# Nanobody variants against a MarR family regulator

The target is a bacterial transcriptional regulator of the MarR family. The site is a mostly helical surface that mixes hydrophobic side chains with polar and charged ones.

Target sequence: MDHVDRIQQQWRRERPDVDSSPQRVFGRLHRLAQALTAELVAVYEQFGLSEPEFDLLAALRRSGEADGIQPADLARSTMVTTGGLTKRLDRLEERGLVQRTRPGDGDGRAKLVRLTPEGRTLIDEAFTAHMANEARLLATLPRRDADALERILRTWLADFEDQRT

Starting nanobody: QVQLVESGGGMVQPGGSLRLSCAASGFDFEDYMMSWVRRAPGKGPEWVSTIFVIGQLIYYADSVKGRFTISRDNAKNTLYLQMNSLKPEDTALYYCARTIYLERGKFRFEYWGQGTQVTVSS

Folding the sequences together gives this model.
Amino acid sequence: MDHVDRIQQQWRRERPDVDSSPQRVFGRLHRLAQALTAELVAVYEQFGLSEPEFDLLAALRRSGEADGIQPADLARSTMVTTGGLTKRLDRLEERGLVQRTRPGDGDGRAKLVRLTPEGRTLIDEAFTAHMANEARLLATLPRRDADALERILRTWLADFEDQRT
Amino acid sequence: QVQLVESGGGMVQPGGSLRLSCAASGFDFEDYMMSWVRRAPGKGPEWVSTIFVIGQLIYYADSVKGRFTISRDNAKNTLYLQMNSLKPEDTALYYCARTIYLERGKFRFEYWGQGTQVTVSS
């Protein structure tokens, strides 16, 4: 019996008129997401990175664009980070991890955002540690369960994807 | 339970070379950034060099650039410092430290070894 089971027992007593059984999924999903996020953030912090900073550097790194990408494209390509892009890029640039460069023609196009050499090397180090950590966390599940979970999450998440495709 | 044991120190003449080693145990060495820190007589700790987990990002103090080389062997849980062109001002107790990177030029050292003495004199 876990914490969600105990909460559901309480609701069955206090509001027997309401079917609270969906909580068996949503309660666990919320609690698991928080616990796993904490595990991931602990690794980012070893590299002096907040979750949004890691997410932005990772997005730049996987874009494969050495000359950089537009801020709008960067904002669309993050795993979880939303909002505050300009402020976050300012801080990353102050730290020497990214730079905004041309086009410099001043025709109204947003400046491109790229990794500096130091920024690229830092994210390569952090990403390597991050993936080792995720592999350890995922290994707590039998392979068959991990594959089923991926399939379920892919199907369910598709209902909530806006116009990203 | 974290243990860091430095070795390879000794007495050497100016211009000489030494290679320091640090044996790590009690933690997953390959998951952590590592540093060398030194303490000269009458001075506080001075950061020397840091190597990141896969060894692609390395920083040196200006005072040792071009003379010292930090490296790691993750399979052997060992950190190294090759010190060339040694000077009297390199005389210090050298420590191996497990490291957290905060930002360029800012490190926090979680665990330290006992240190190994390096003495550079005629």
């Amino acid at each position: 019996m876990d914490h969600v089971d105990r909460i559901q027992q309480q609701w069955r007593r206090e509001r027997p008129d309401v079917d609270s059984s969906p909580q068996r999924v949503f309660g666990r999903l919320h609690r698991l997401a928080q616990a796993l996020t904490a595990e991931l953030v602990a690794v980012y912090e070893q590299f002096g990175l907040s979750e949004p900073e890691f997410d932005l550097l990772a997005a730049l790194r996987r874009s494969g664009e050495a000359d950089g990408i537009q801020p709008a494209d960067l904002a669309r390509s993050t795993m979880v980070t939303t909002g505050g892009l300009t402020k976050r890029l300012d801080r990353l640039e102050e730290r020497g991890l990214v730079q905004r460069t041309r086009p410099g023609d001043g025709d109204g196009r947003a400046k491109l955002v790229r990794l500096t050499p130091e920024g690229r090397t830092l994210i390569d180090e952090a990403f390597t540690a991050h993936m080792a950590n995720e592999a350890r966390l995922l290994a707590t599940l039998p392979r068959r369960d991990a594959d089923a979970l991926e399939r379920i999450l892919r199907t369910w998440l598709a209902d909530f994807e806006d116009q990203r495709t | 339970q974290v243990q860091l044991v430095e070795s390879g120190g000794g007495m050497v003449q100016p211009g000489g070379s030494l290679r320091l080693s640090c044996a790590a145990s009690g933690f997953d060495f390959e998951d952590y950034m590592m540093s060398w820190v030194r303490r000269a007589p009458g001075k506080g700790p001075e950061w020397v060099s840091t190597i990141f987990v896969i060894g692609q990002l390395i920083y040196y103090a200006d005072s040792v650039k071009g003379r010292f080389t930090i490296s790691r062997d993750n399979a052997k849980n060992t950190l190294y410092l090759q010190m060339n062109s040694l000077k009297p001002e390199d005389t210090a107790l050298y420590y191996c430290a497990r490291t957290i990177y905060l930002e360029r030029g800012k490190f926090r050292f979680e665990y330290w070894g006992q240190g190994t003495q390096v003495t550079v004199s005629s």

The site includes target Q46, F47 and the loop residue G48, along with a helical stretch from E118 to R136. Numbering is sequential along each chain and follows no antibody scheme.

All structures and binding outcomes here, however plausible, are computed predictions and have not been measured. Each trial makes one or more mutations in the reference, the best nanobody so far, and is compared with it.

## 1. G55A

What happens when G55 in CDR2, whose backbone hydrogen-bonds to target E125, gains a methyl group?

The variant underperforms in silico, and glycine stays. No reliable binding pose emerges. Alanine may crowd the turn around target E125 or resist a backbone shape that glycine adopts easily.

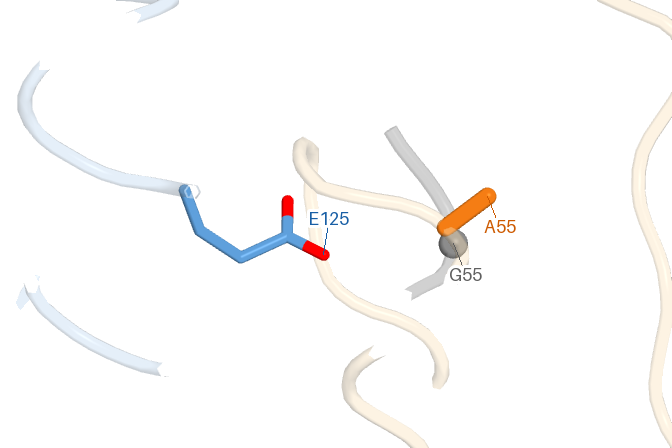
G55A overlaid on the reference pose near target E125, with the old residue gray, the new one orange and the target's residues blue. Each close-up shows one of several predicted models, with close polar atoms joined by dashes; some don't hold up in repeat predictions, and the text doesn't count them.

## 2. R104H

Can histidine stand in for R104 in CDR3, which forms a salt bridge with target E118?

In silico, R104H underperforms and is dropped. Its placement is uncertain, but histidine is shorter than arginine and mostly neutral, so it probably pairs less well with the glutamate.

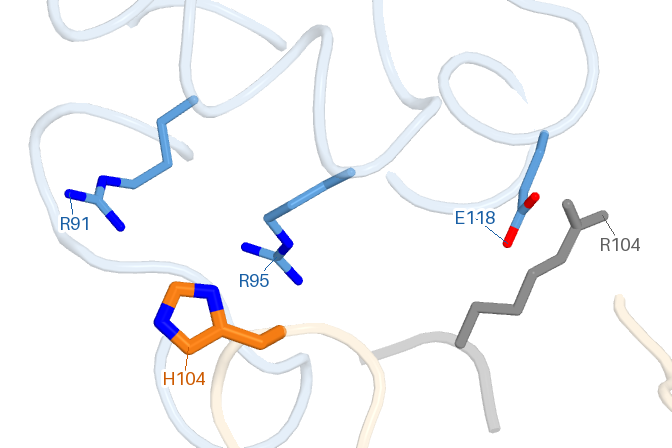
R104H overlaid on the reference pose, with target R91, R95 and E118.

## 3. F52N

F52 in CDR2 rests against target F47, L122 and E125. How does asparagine fare there?

It underperforms in silico, leaving the reference unchanged. The complex cannot be modelled with confidence. A small polar amide is likely a poor substitute for an aromatic ring against the hydrophobic target pair F47 and L122.

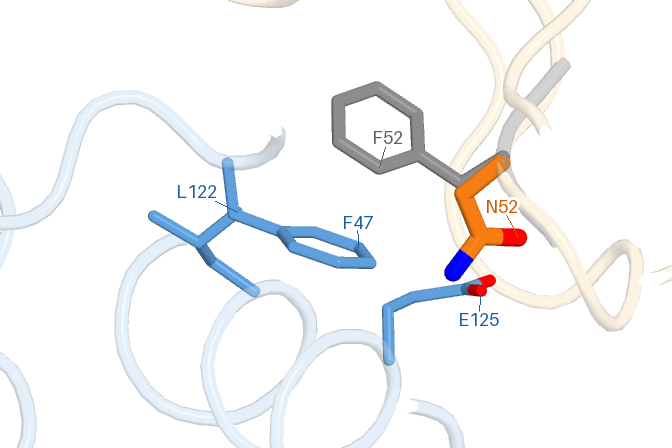
F52N superimposed on the reference pose, with target F47, L122 and E125.

## 4. M33I

M33 in CDR1 lies against target Q46 and F47. What does a branched isoleucine do in its place?

M33I outperforms in silico and becomes the reference. I33 keeps both contacts and adds a backbone hydrogen bond to target Q46, and binder D31 gains one too. The stiffer side chain may hold the CDR1 backbone where it can meet that glutamine.

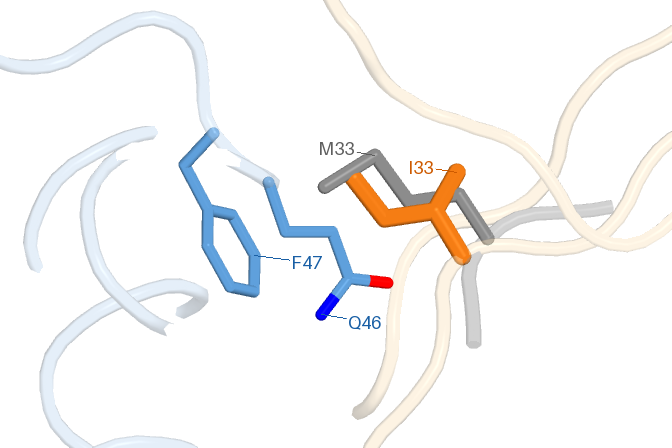
M33I beside target Q46 and F47.

## 5. I33Q+I54Y+Q56E

I33 touches target Q46 and F47, and I54 touches target E125 and T128. The backbones of I54 and Q56 both hydrogen-bond to that glutamate. What follows when all three binder residues change?

The combination underperforms by a wide margin in silico and is set aside, with no dependable pose. Possible causes include polarity at 33, bulk at 54 and repulsion between E56 and target E125, but these cannot be separated.

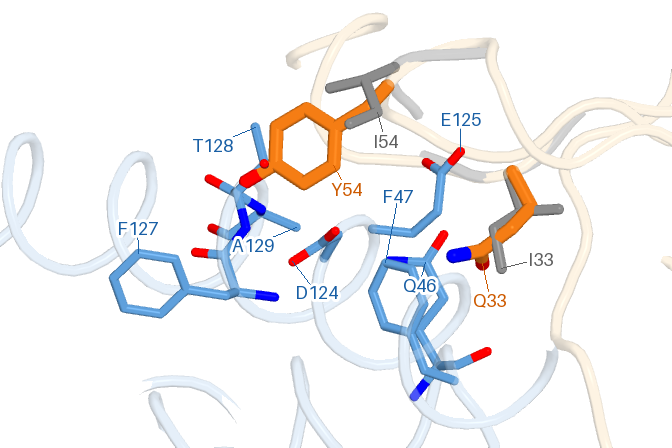
I54Y and I33Q overlaid on the reference pose, with target residues including Q46, F47, E125 and T128.

## 6. I100H

How does histidine compare with I100, a CDR3 residue that leans on target Q46?

It heavily underperforms in silico, so isoleucine remains. There is no trustworthy pose to inspect. A flat, polar ring may fit poorly into the space that the aliphatic side chain fills.

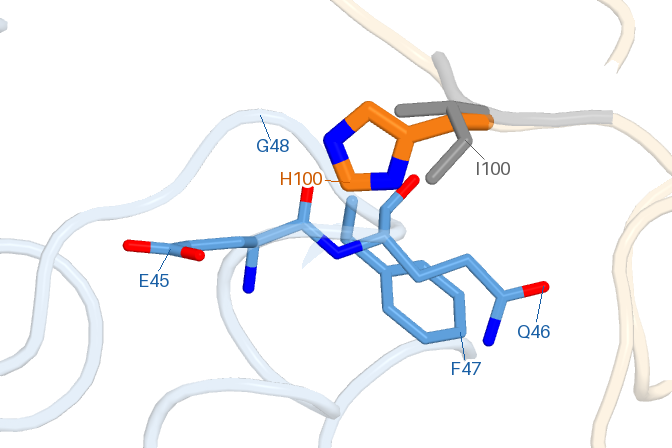
I100H placed on the reference pose, with target E45, Q46, F47 and G48.

## 7. Y101N

Y101 in CDR3 makes backbone-to-backbone hydrogen bonds with target Q46 and G48 and sits against target F47 and L122. What is the effect of asparagine here?

The variant underperforms sharply in silico and is discarded. Its binding geometry is unresolved. Asparagine could in principle make the same backbone bonds, which suggests that the ring's hydrophobic contact matters, perhaps by holding that backbone in place.

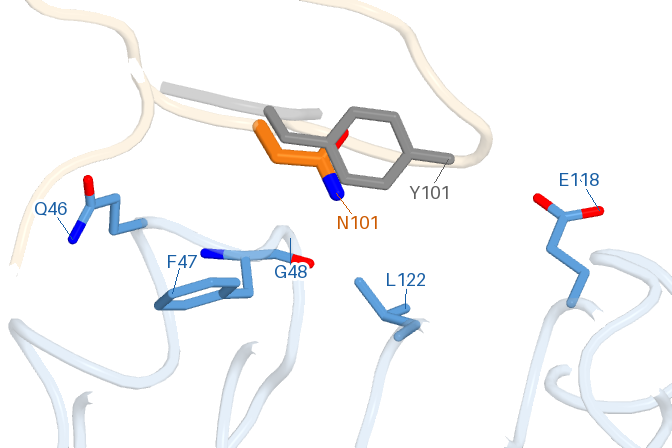
Y101N overlaid on the reference pose, with target Q46, F47, G48, E118 and L122.

## 8. Y32D+Y101T+R104N

In this reference, Y32 only grazes target Q46 and R104 only grazes target E118, while Y101 has the contacts just described. What if all three are replaced?

The result underperforms greatly in silico, and the reference stands. No clear pose is found. Losing the Y101 ring would fit trial 7, although the other two mutations may contribute.

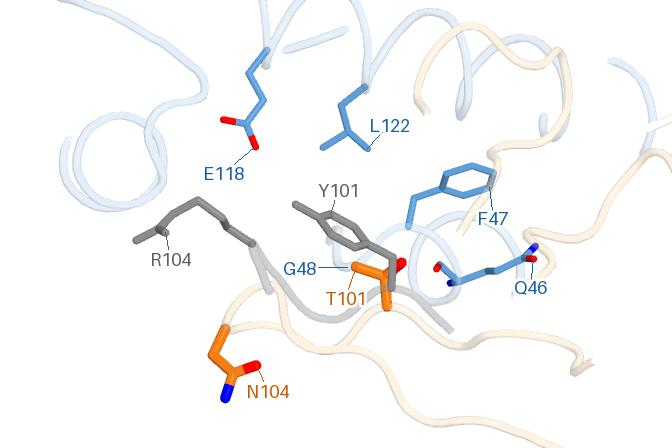
Y101T and R104N superimposed on the reference pose, with target Q46, F47, G48, E118 and L122.

## 9. D31Y

D31 in CDR1 has a salt bridge with target R136 and a backbone hydrogen bond to target Q46. How does tyrosine perform there?

D31Y outperforms in silico and joins M33I in the reference. Y31 settles against target A132. Both aspartate interactions disappear, as does a salt bridge from binder D28 to target R136. Covering nonpolar surface may be worth more here than ion pairs, which compete with water.

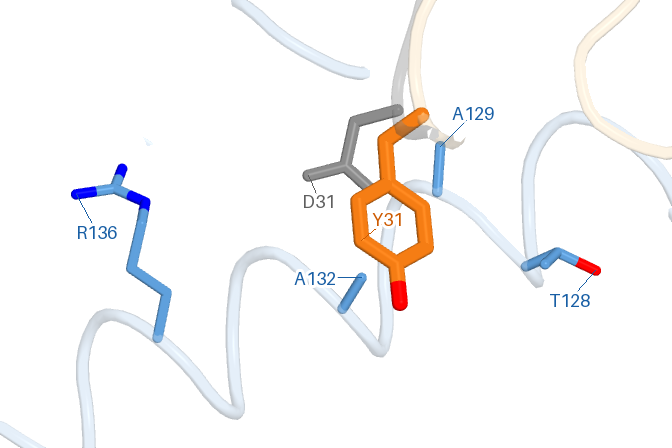
D31Y with target T128, A129, A132 and R136.

## 10. I54S+I100K+R104K

I54 contacts target E125 and T128, I100 contacts target Q46, and R104 in the current reference forms a salt bridge with target E118. What do a serine and two lysines bring?

Together they underperform severely in silico, and none is kept. S54 hydrogen-bonds to target E125 but loses the isoleucine's packing, and both lysines make only glancing contact. Binder Y32 gains contact with target Q46 while I33 loses it, and G55 loses its bond to target E125. Looser packing across the loops is a plausible cause, though no single mutation can be blamed.

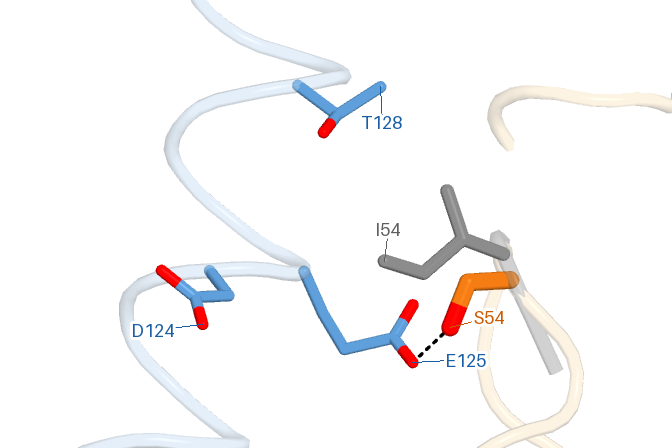
I54S with target D124, E125 and T128.

## 11. I33V

I33 meets target Q46 and F47, with a backbone hydrogen bond to the former. Does one carbon fewer make a difference?

Valine underperforms in silico, so I33 is retained. V33 still reaches target F47 but loses both interactions with target Q46, against which binder Y32 now rests. Since valine is also branched, isoleucine's length probably matters as well as its stiffness.

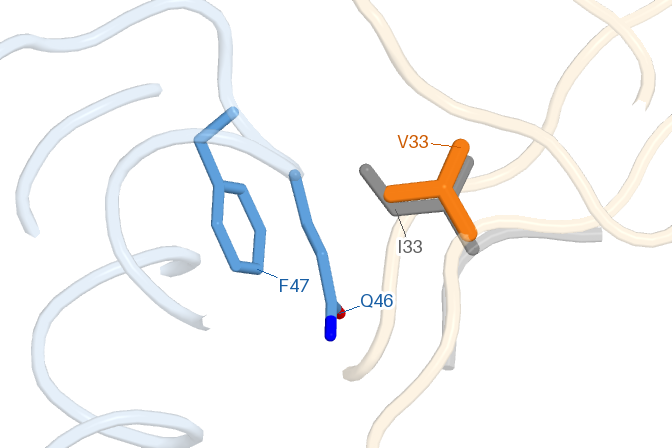
I33V beside target Q46 and F47.

## 12. D28T+Y31I+E103G

D28 has no stable target contact, Y31 lies on target A132, and E103 in CDR3 forms a salt bridge with target R91. What comes of changing them together?

This variant outperforms in silico, and all three mutations enter the reference. T28 contacts target R136. I31 fits against target A129, A132 and N133 and restores the backbone bond to target Q46, while G103 merely brushes target R95. Binder E30 and V53 gain contacts with target A132 and A129, respectively. A closer fit along the helix may explain the gain, but the credit belongs to the set.

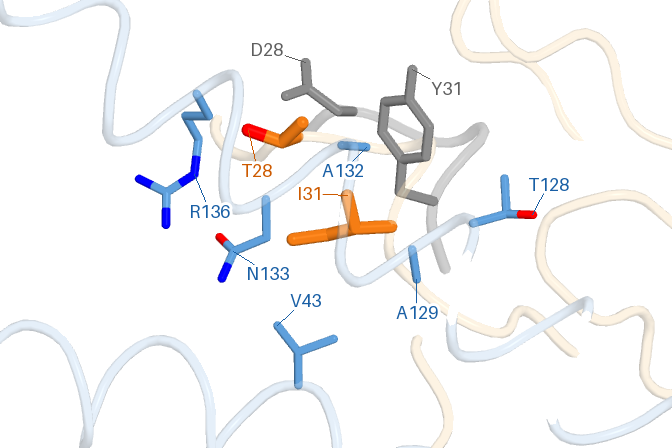
Y31I and D28T with target V43, T128, A129, A132, N133 and R136.

## 13. I31M

I31 touches target A129, A132 and N133 and bonds through its backbone to target Q46. How does flexible methionine compare?

The two perform about equally in silico, and the reference keeps I31. M31 holds these contacts except the one with target A129. Binder V53 gains contact with target T128, while T28 loses target R136. Position 31 seems to accept more than one hydrophobic shape.

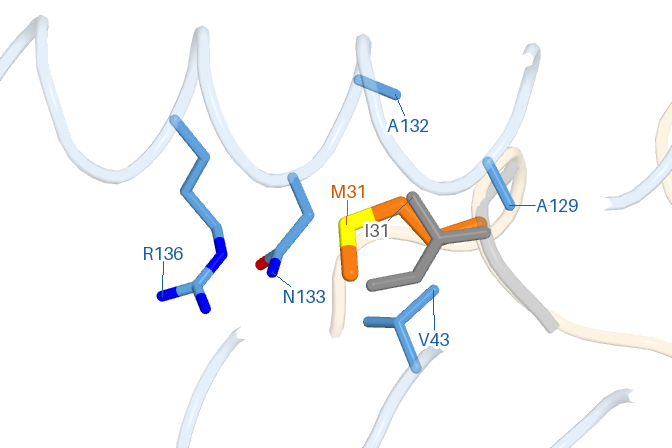
I31M with target V43, A129, A132, N133 and R136.

## 14. T28E

T28 in CDR1 sits against target R136. What does a negative charge do there?

T28E roughly matches the reference in silico and is not carried forward. E28 touches the arginine without forming a salt bridge, and binder I31 and I33 lose their backbone bonds to target Q46. The contacts do not explain why those losses cost so little.

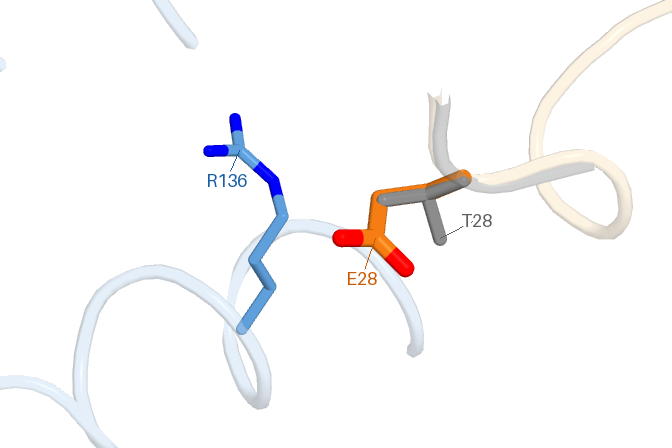
T28E beside target R136.

## 15. I33L+V53T+T99N

I33 engages target Q46 and F47, V53 lies against target F47, E125 and A129, and T99 skims target Q46. What happens with three replacements of similar size?

In silico the trio underperforms by a large margin, and the reference holds. L33 retains only target F47, and N99 has no lasting contact. T53 trades packing against target E125 for extra hydrogen bonds to it. The loss of target Q46 echoes I33V and may contribute, but this trial does not isolate it.

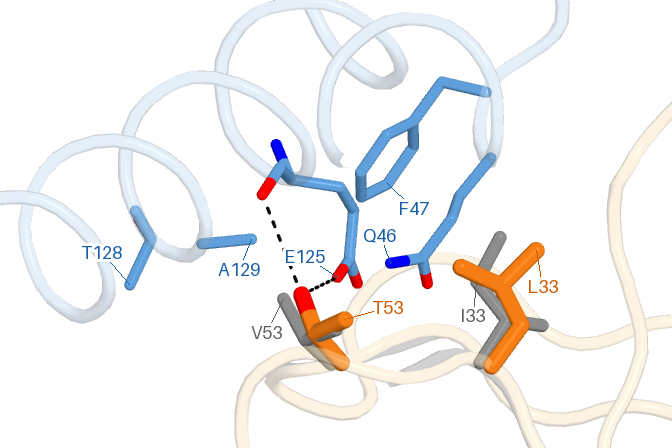
V53T and I33L with target Q46, F47, E125, T128 and A129.

## The resulting design

The overall best comes from trial 12 and carries D28T+D31I+M33I+E103G relative to the start. It far outperforms the start in silico, with moderate confidence in its predicted interface.

Final sequence: QVQLVESGGGMVQPGGSLRLSCAASGFTFEIYIMSWVRRAPGKGPEWVSTIFVIGQLIYYADSVKGRFTISRDNAKNTLYLQMNSLKPEDTALYYCARTIYLGRGKFRFEYWGQGTQVTVSS

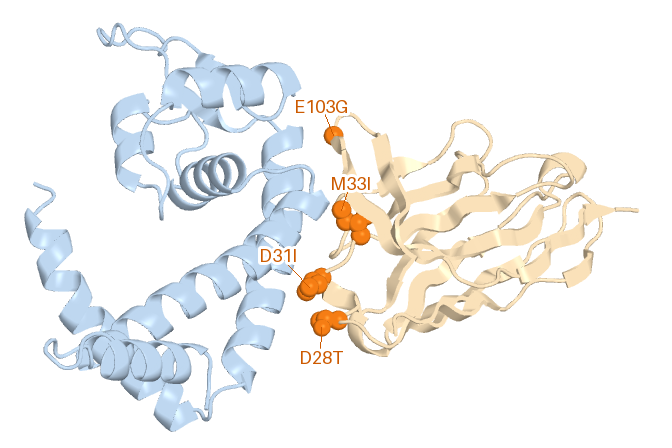
The whole final complex, with the target pale blue, the binder pale orange and the side chains that differ from the start as orange spheres.

## What this target wants from a binder

The predictions favor hydrophobic packing combined with backbone hydrogen bonds. Aromatic F52 and Y101 cover target F47 and L122, while aliphatic I100 lies against target Q46. The backbone of binder residues 53 to 57 bonds to target E125, with glycine preferred over alanine at 55.

In CDR1, the predictions favor isoleucine at 33, which reaches both target Q46 and F47, and a hydrophobic residue such as isoleucine or methionine at 31, facing target A132. Binder position 28 accepts threonine or glutamate.

The models argue against small polar residues at binder positions 52 and 101, histidine at 100 or 104, and shortening I33. Polar contacts alone are a poor guide to predicted binding: some improved variants give up salt bridges, and some that gain side-chain hydrogen bonds to target E125 fall far behind.